Designing a minibinder against a Polymorphobacter host attachment family protein

The binder covers a patch on a host attachment family protein from Polymorphobacter, formed by two helical stretches and their neighboring loops. A leucine and a valine offer nonpolar surface there, among an asparagine, a histidine and several charged side chains. The binder is 93 residues long and faces this patch with its second and third helices. All structures and binding effects described here come from computation, and none has been measured in a laboratory.

Target sequence: MQLAHGTIVAVADGEKLTLYRNGGSDSAPQLTAIGTPGVGNDNIASGGRHHSSSANPDDSQLVEDGHAGAVASLINKMALEGEIDALVVVAPPKTLGELRKHWHKVTEGKITGEVGKEMTGASVADIAAMLAKA

Starting binder sequence: MTLLEQLARAMRRYRRDPSLFAEFKEDAFAIMSGFQAEMRRRGASPRLKRLYKELVDVYFELAGAAKGRRAGIFERYSRVFRRFARQFRRESQ

The predicted pose of the binder on its target:
């Protein structure tokens, strides 16, 4: 996969987000973390609080869907602020599917690649190597 | 029609008919993306950038608001837009 200089790489799952920028070239990418704004496994801002045991898959999915919505909102805002010219999204297939529900068309038009892998625990070097082969 | 006129029109349509909230959100996002592109192309003062960021911040507050809170937030969006529009026009000369 080609990573143009300045490409934003969003690595997400149902609980975490890490953002990187490629400060290098397509042939020699250099990913630098650019922060993980306060996007966590917080309550969904729907006004209703629902407490369930961690053993309930439906409640776990609602929390992960809310996280994906928060991630997409952050990235939509970055796009509107001119911080994204090209975007690559790395996330498990279920997270990718949920993110796609929330992209504005402008943001979606900046996506140059999507990779259906869970990589939030990976090192920068592992992420870069995976993207080079993708 | 200029980007400022387009957004003002979208805002007026929504004010008249709040059921158009989803359409307003999509239109406003696209028009603001045009402001950002124009500011990048021409350059923008720190003040204009700050007003644009404030406009974007209130937009996201509005977009995520429950129906009963939208009118108040929309009026704040309108006030920020007037300040942004005045500065944007000044820097377009």
């Amino acid at each position: 996969m080609q990573l143009a200089h300045g490409t934003i790489v969003a690595v997400a799952d149902g609980e975490k987000l890490t953002l990187y920028r490629n400060g290098g070239s397509d042939s020699a990418p250099q990913l630098t973390a650019i922060g993980t704004p306060g996007v966590g496994n917080d309550n969904i801002a729907s006004g209703g609080r629902h407490h369930s045991s961690s053993a309930n898959p439906d409640d776990s999915q609602l929390v992960e869907d809310g996280h994906a919505g928060a991630v997409a909102s952050l990235i939509n805002k970055m796009a509107l602020e001119g911080e994204i010219d090209a975007l690559v999204v790395v996330a498990p297939p279920k997270t990718l599917g949920e993110l796609r529900k929330h992209w504005h068309k402008v943001t979606e038009g900046k996506i140059t690649g999507e990779v259906g892998k869970e990589m939030t625990g990976a090192s920068v070097a592992d992420i870069a190597a995976m993207l080079a082969k993708a | 029609m200029t980007l400022l006129e387009q957004l003002a029109r979208a805002m007026r349509r929504y004010r008249r008919d709040p059921s158009l909230f989803a359409e307003f959100k999509e239109d406003a996002f696209a028009i603001m993306s045009g402001f950002q592109a124009e500011m990048r192309r021409r350059g923008a003062s720190p003040r204009l950038k700050r007003l644009y960021k404030e406009l974007v911040d209130v937009y996201f507050e509005l977009a995520g608001a429950a129906k009963g809170r939208r009118a108040g937030i929309f009026e704040r969006y309108s006030r920020v837009f007037r300040r942004f529009a005045r500065q944007f026009r000044r820097e377009s000369q």

Each trial makes a change to the baseline, meaning the best design so far, and is judged against it. The starting binder is the first baseline.

Problem: Phe29, on the binder's second helix, rests against target Asn76, Leu80, His104 and Val106. What happens when F29W enlarges its ring?

Solution: The variant is predicted to bind far worse, and the model cannot place it reliably on the target. Tryptophan may be too bulky for the space phenylalanine fills, though there are no dependable new contacts to confirm this.

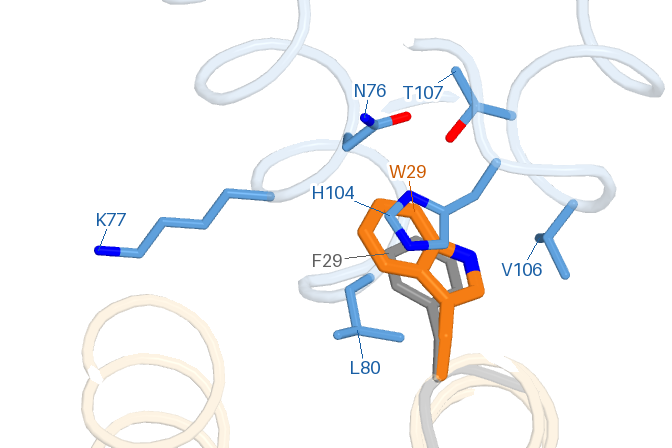
F29W, with the old side chain in gray, the new one in orange and target residues, including Asn76, Leu80, His104 and Val106, in blue. The close-ups each come from a single predicted structure, whose polar contacts are dashed; the text follows the consensus of the predictions, so the two can differ.

Problem: F29L puts a smaller, branched side chain in place of the same ring. How does leucine fare among those target residues?

Solution: It is a much poorer predicted binder, again with no trustworthy placement. Nonpolar character alone seems insufficient here, and the flat shape of phenylalanine may matter. Phe29 stays.

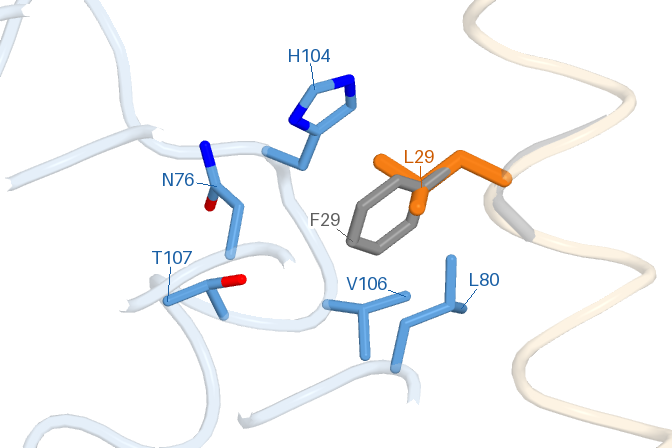
F29L beside target Asn76, Leu80, His104 and Val106.

Problem: Val56, on the binder's third helix, lies against target Lys77, Leu80 and Glu81. What does V56H do?

Solution: By the model, the design becomes far less likely to bind, and its position on the target is uncertain. A larger, polar ring plausibly fits badly where compact valine meets target Leu80 and the carbon stems of the charged residues. The change is dropped.

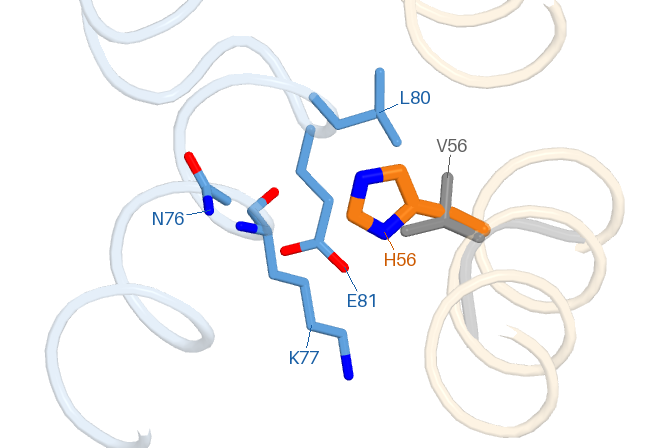
V56H with target Asn76, Lys77, Leu80 and Glu81.

Problem: Lys25, on the binder's second helix, has no lasting contact with the target. What follows when K25Q removes its positive charge?

Solution: The variant comes out ahead in the prediction and becomes the baseline. Gln25 only grazes target His104. Elsewhere, binder Tyr59 now meets target Leu80, while binder Arg40 loses its hydrogen bond to the backbone of target Gly82. A neutral residue may be more comfortable near target His104 and Lys105, but the contacts offer no clear explanation.

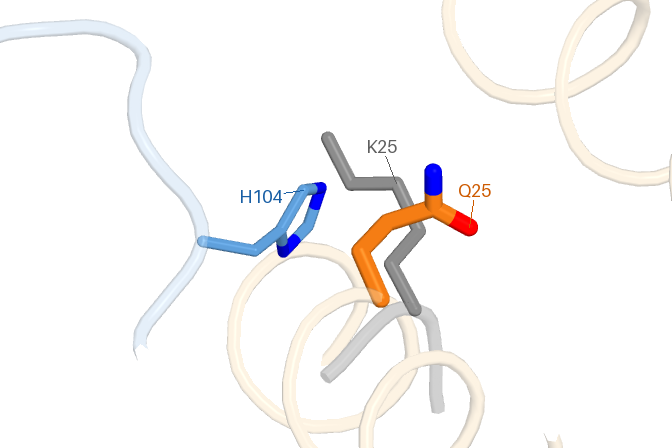
K25Q near target His104.

Problem: Phe60, on the binder's third helix, covers target Asn76, Lys77 and Leu80. How does F60L compare?

Solution: It is predicted to bind worse and is set aside. Leu60 reaches only target Lys77. Binder Met32 also parts from target Leu80, and binder Val56 from target Lys77, although binder Arg40 regains its bond to target Gly82. Leucine probably covers too little of the target helix.

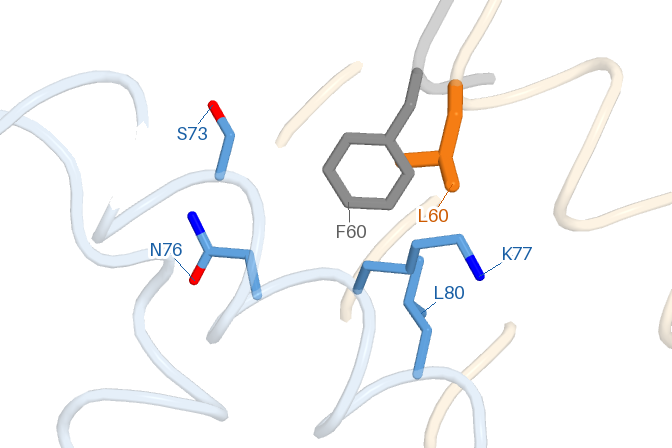
F60L alongside target Ser73, Asn76, Lys77 and Leu80.

Problem: In the baseline, Glu26 on the binder's second helix leans on target His104 and Lys105, hydrogen bonding to the histidine and to the lysine's backbone. What is the effect of E26L?

Solution: The change is predicted to diminish binding sharply. Leu26 keeps just a faint touch on target His104. Its hydrocarbon side chain cannot form hydrogen bonds, so the binder likely loses a polar anchor at this edge. Glu26 is retained.

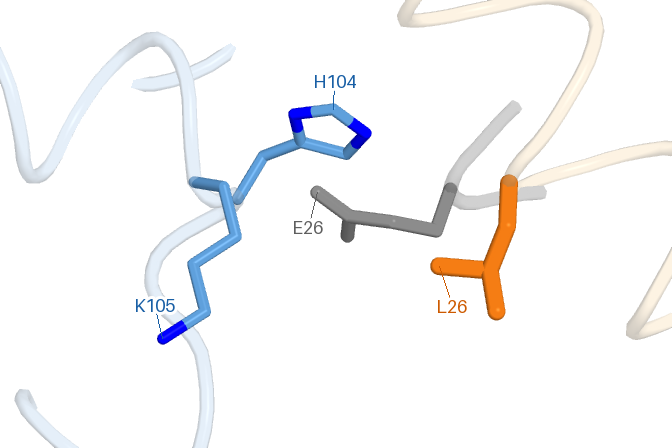
E26L next to target His104 and Lys105.

Problem: Ala63, on the binder's third helix, makes no consistent contact with the target. What comes of A63E, which adds length and a negative charge?

Solution: This design is a better predicted binder, making K25Q+A63E the baseline. Glu63 forms a hydrogen bond with target His104, and binder Arg40 recovers its bond to the backbone of target Gly82. Glutamate apparently spans a gap that alanine cannot, giving the histidine a polar partner from the third helix.

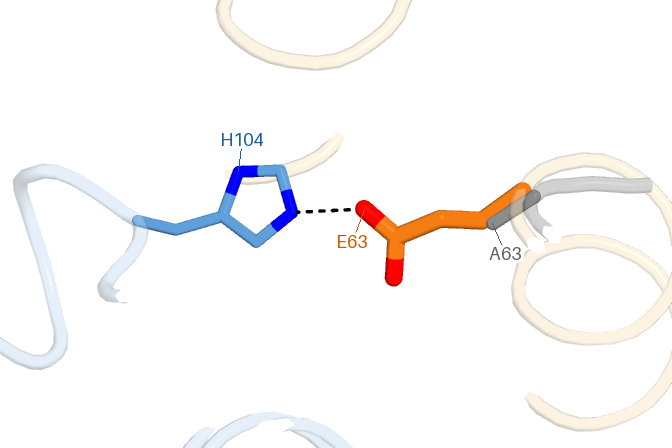
A63E and target His104.

Problem: Binder Phe60 still spans target Asn76, Lys77 and Leu80. What if F60W supplies a broader aromatic surface?

Solution: The variant comes out behind in the prediction. Trp60 touches the same residues, but binder Arg40 loses its bond to target Gly82, binder Tyr52 its packing against target Leu80, and binder Val56 its contact with target Lys77. The extra bulk may unsettle neighboring parts of the interface.

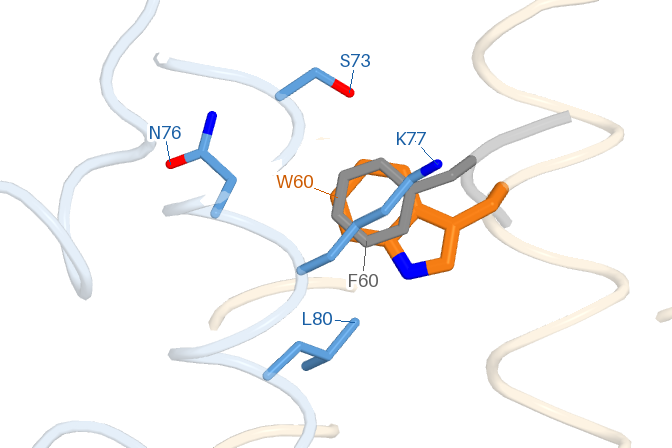
F60W with target Ser73, Asn76, Lys77 and Leu80.

Problem: F60Y adds only a hydroxyl to the ring lying on target Asn76, Lys77 and Leu80. How does the design respond?

Solution: It is less likely to bind, by the model, so Phe60 remains. Tyr60 keeps those contacts and adds a hydrogen bond to the backbone of target Lys77. Binder Val56 gains contact with target Glu81, while binder Tyr52 stops packing against target Leu80. The new bond may not repay that loss and the cost of taking a hydroxyl out of water.

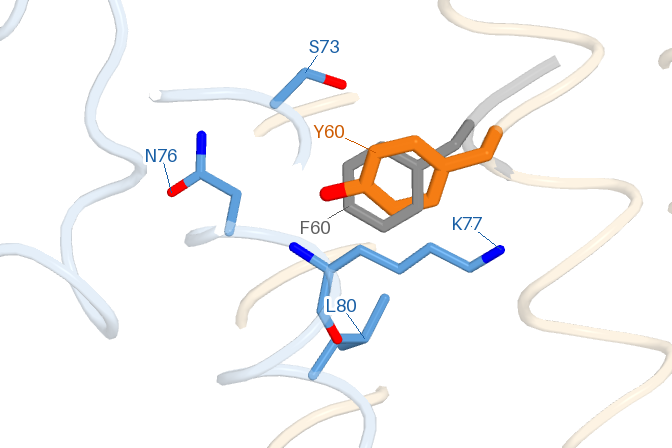
F60Y beside target Ser73, Asn76, Lys77 and Leu80.

Problem: Binder Gln25 lightly brushes target His104. What does the nonpolar replacement Q25M bring?

Solution: Predicted binding is about the same, and the baseline stands. Met25 brushes the histidine just as lightly, and binder Tyr59 slips away from target Leu80. The glutamine's amide does not appear essential.

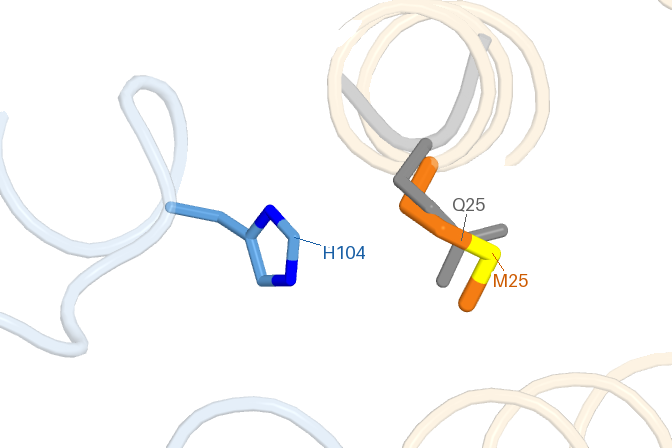
Q25M near target His104.

Problem: Q25S trades that same glutamine, at the fringe of target His104, for a short polar residue. Where does this leave the design?

Solution: It comes out roughly level in the prediction, so Gln25 is kept. Ser25 scarcely meets the histidine, binder Glu63 settles against it, and binder Tyr59 leaves target Leu80. Since glutamine, methionine and serine perform alike, the earlier gain at this position may come from removing lysine.

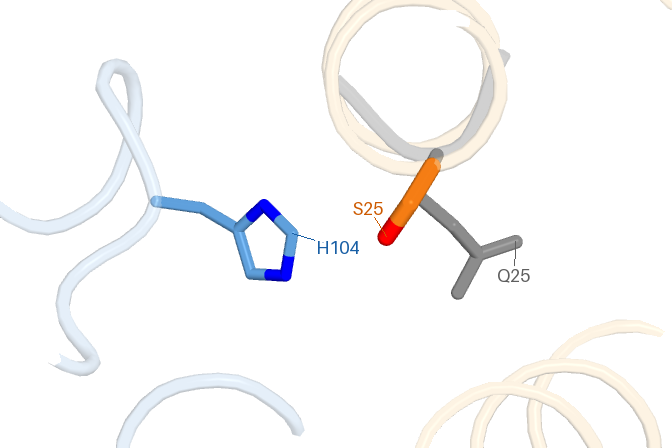
Q25S with target His104.

Problem: Arg40, on the binder's second helix, makes a salt bridge with target Asp85 and a hydrogen bond to the backbone of target Gly82. What happens with R40Y?

Solution: The variant is predicted to bind about as well as the baseline and is not adopted. Tyr40 finds no stable partner, and binder Tyr59 loses touch with target Leu80. The arginine's interactions may be worth little overall, as is common at the rim of an interface, where water competes for charged groups.

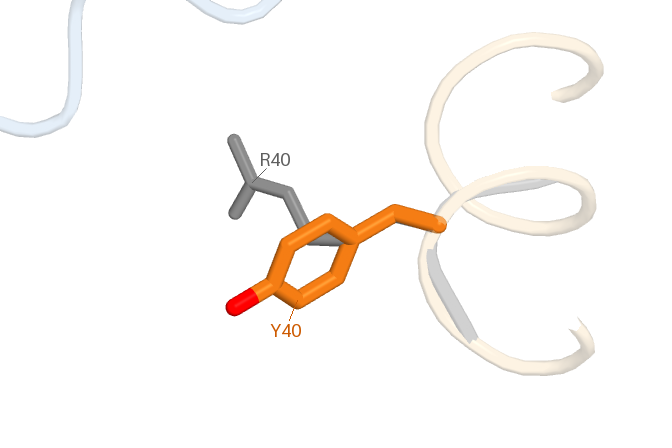
R40Y, with no target residue near enough to be drawn.

Problem: F29M offers a flexible, nonpolar chain where binder Phe29 meets target Asn76, Leu80, His104 and Val106. How does it do?

Solution: It comes out far behind in the prediction. Met29 holds on to target Leu80 and His104 only, and the binder shifts on the surface. Binder Glu26 loses its packing and hydrogen bond with target His104, along with its bond to the backbone of target Lys105. This suggests that the phenylalanine ring also helps position its polar neighbor.

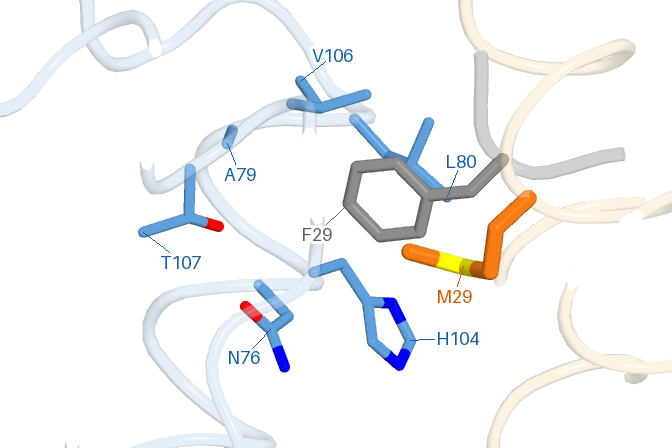
F29M among target Asn76, Ala79, Leu80, His104 and Val106.

Problem: Gly64, on the binder's third helix, has no regular partner on the target. What does G64E do?

Solution: The design is about equally likely to bind, by the model, and Gly64 stays. Glu64 just skims target Ser73, while binder Glu63 gains packing against target His104. Unlike its neighbor, this glutamate forms no hydrogen bond with the target, which may be why it adds so little.

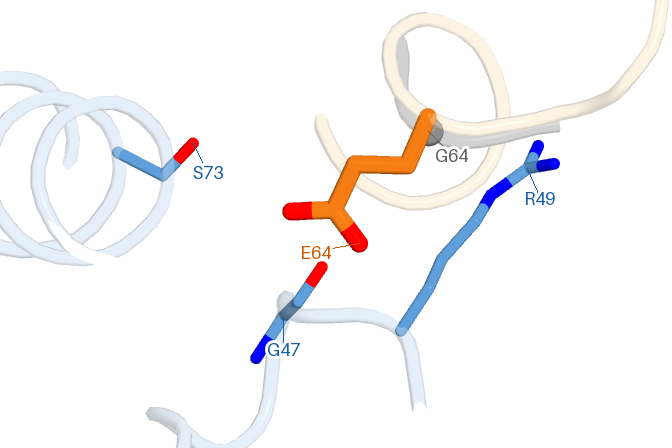
G64E with target Gly47, Arg49 and Ser73.

Problem: Ser33, on the binder's second helix, sits against target Val106. What is the result when S33A removes its hydroxyl?

Solution: Predicted binding hardly moves, and the change is not carried forward. Ala33 still touches target Val106, though binder Tyr59 no longer rests on target Leu80. A small side chain seems sufficient here, with or without the hydroxyl.

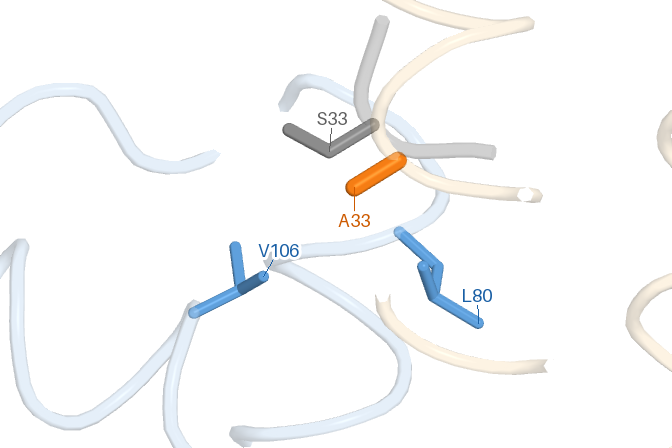
S33A next to target Leu80 and Val106.

Problem: F29G removes the whole side chain lying against target Asn76, Leu80, His104 and Val106. How does the binder fare?

Solution: It is predicted to bind worse, though the drop is smaller than with tryptophan, leucine or methionine. Gly29 barely reaches target Leu80 and Val106. Binder Glu26 exchanges its hydrogen bonds and its packing against target His104 for a salt bridge with target Lys105. Binder Phe60 now reaches target His104, and binder Val56 meets target Glu81. Neighbors may adapt more easily to an empty space than to an ill-fitting side chain. The baseline keeps Phe29.

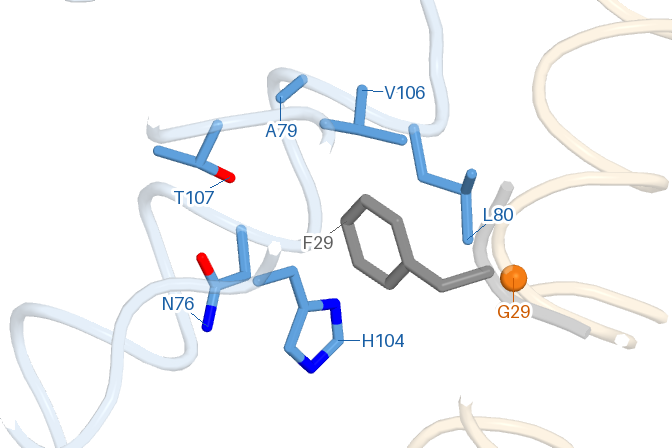
F29G with target Asn76, Ala79, Leu80, His104 and Val106.

Problem: Phe35 belongs to the binder's second helix but has no persistent contact with the target. What does F35L do?

Solution: The result is a comparable predicted binder, and the baseline is unchanged. Leu35 also stays clear of the target. Binder Val56 gains contact with target Glu81, and binder Tyr52 loses its packing against target Leu80. The position probably tolerates the change because it lies outside the interface.

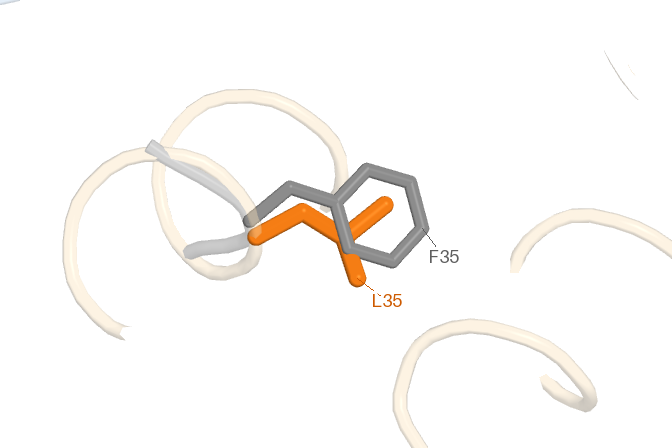
F35L, with no target residue close enough to show.

The best design overall is K25Q+A63E, which is predicted to bind far better than the starting binder and has a confidently modelled interface.

Final binder sequence: MTLLEQLARAMRRYRRDPSLFAEFQEDAFAIMSGFQAEMRRRGASPRLKRLYKELVDVYFELEGAAKGRRAGIFERYSRVFRRFARQFRRESQ

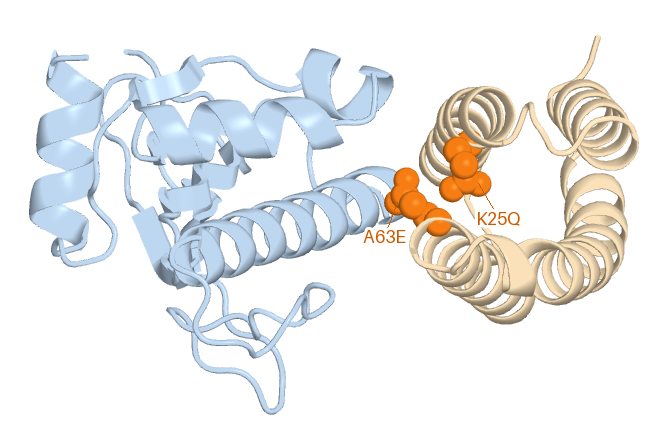
The final complex, with the target in pale blue, the binder in pale orange and the side chains changed by K25Q+A63E as orange spheres.

The predictions favor a closely fitted nonpolar center around target Leu80, carried by binder Phe29, Val56 and Phe60 and bordered by binder Met32, Tyr52 and Tyr59. Phenylalanine beats every alternative tried at binder positions 29 and 60, with position 29 especially sensitive. At binder position 56, compact valine is strongly preferred to histidine.

Beside that center, the predictions favor hydrogen bond partners for target His104 and the backbone of target Lys105. Binder Glu26 serves both, and binder Glu63 and Tyr59 also bond to the histidine in the final model. An uncharged residue suits binder position 25, while binder positions 33, 35, 40 and 64 each tolerate the one replacement tried. For predicted binding, the things to avoid are resizing or adding a hydroxyl to the ring at binder position 60, replacing the ring at 29, putting a bulky polar group at 56, making 26 nonpolar and leaving lysine at 25.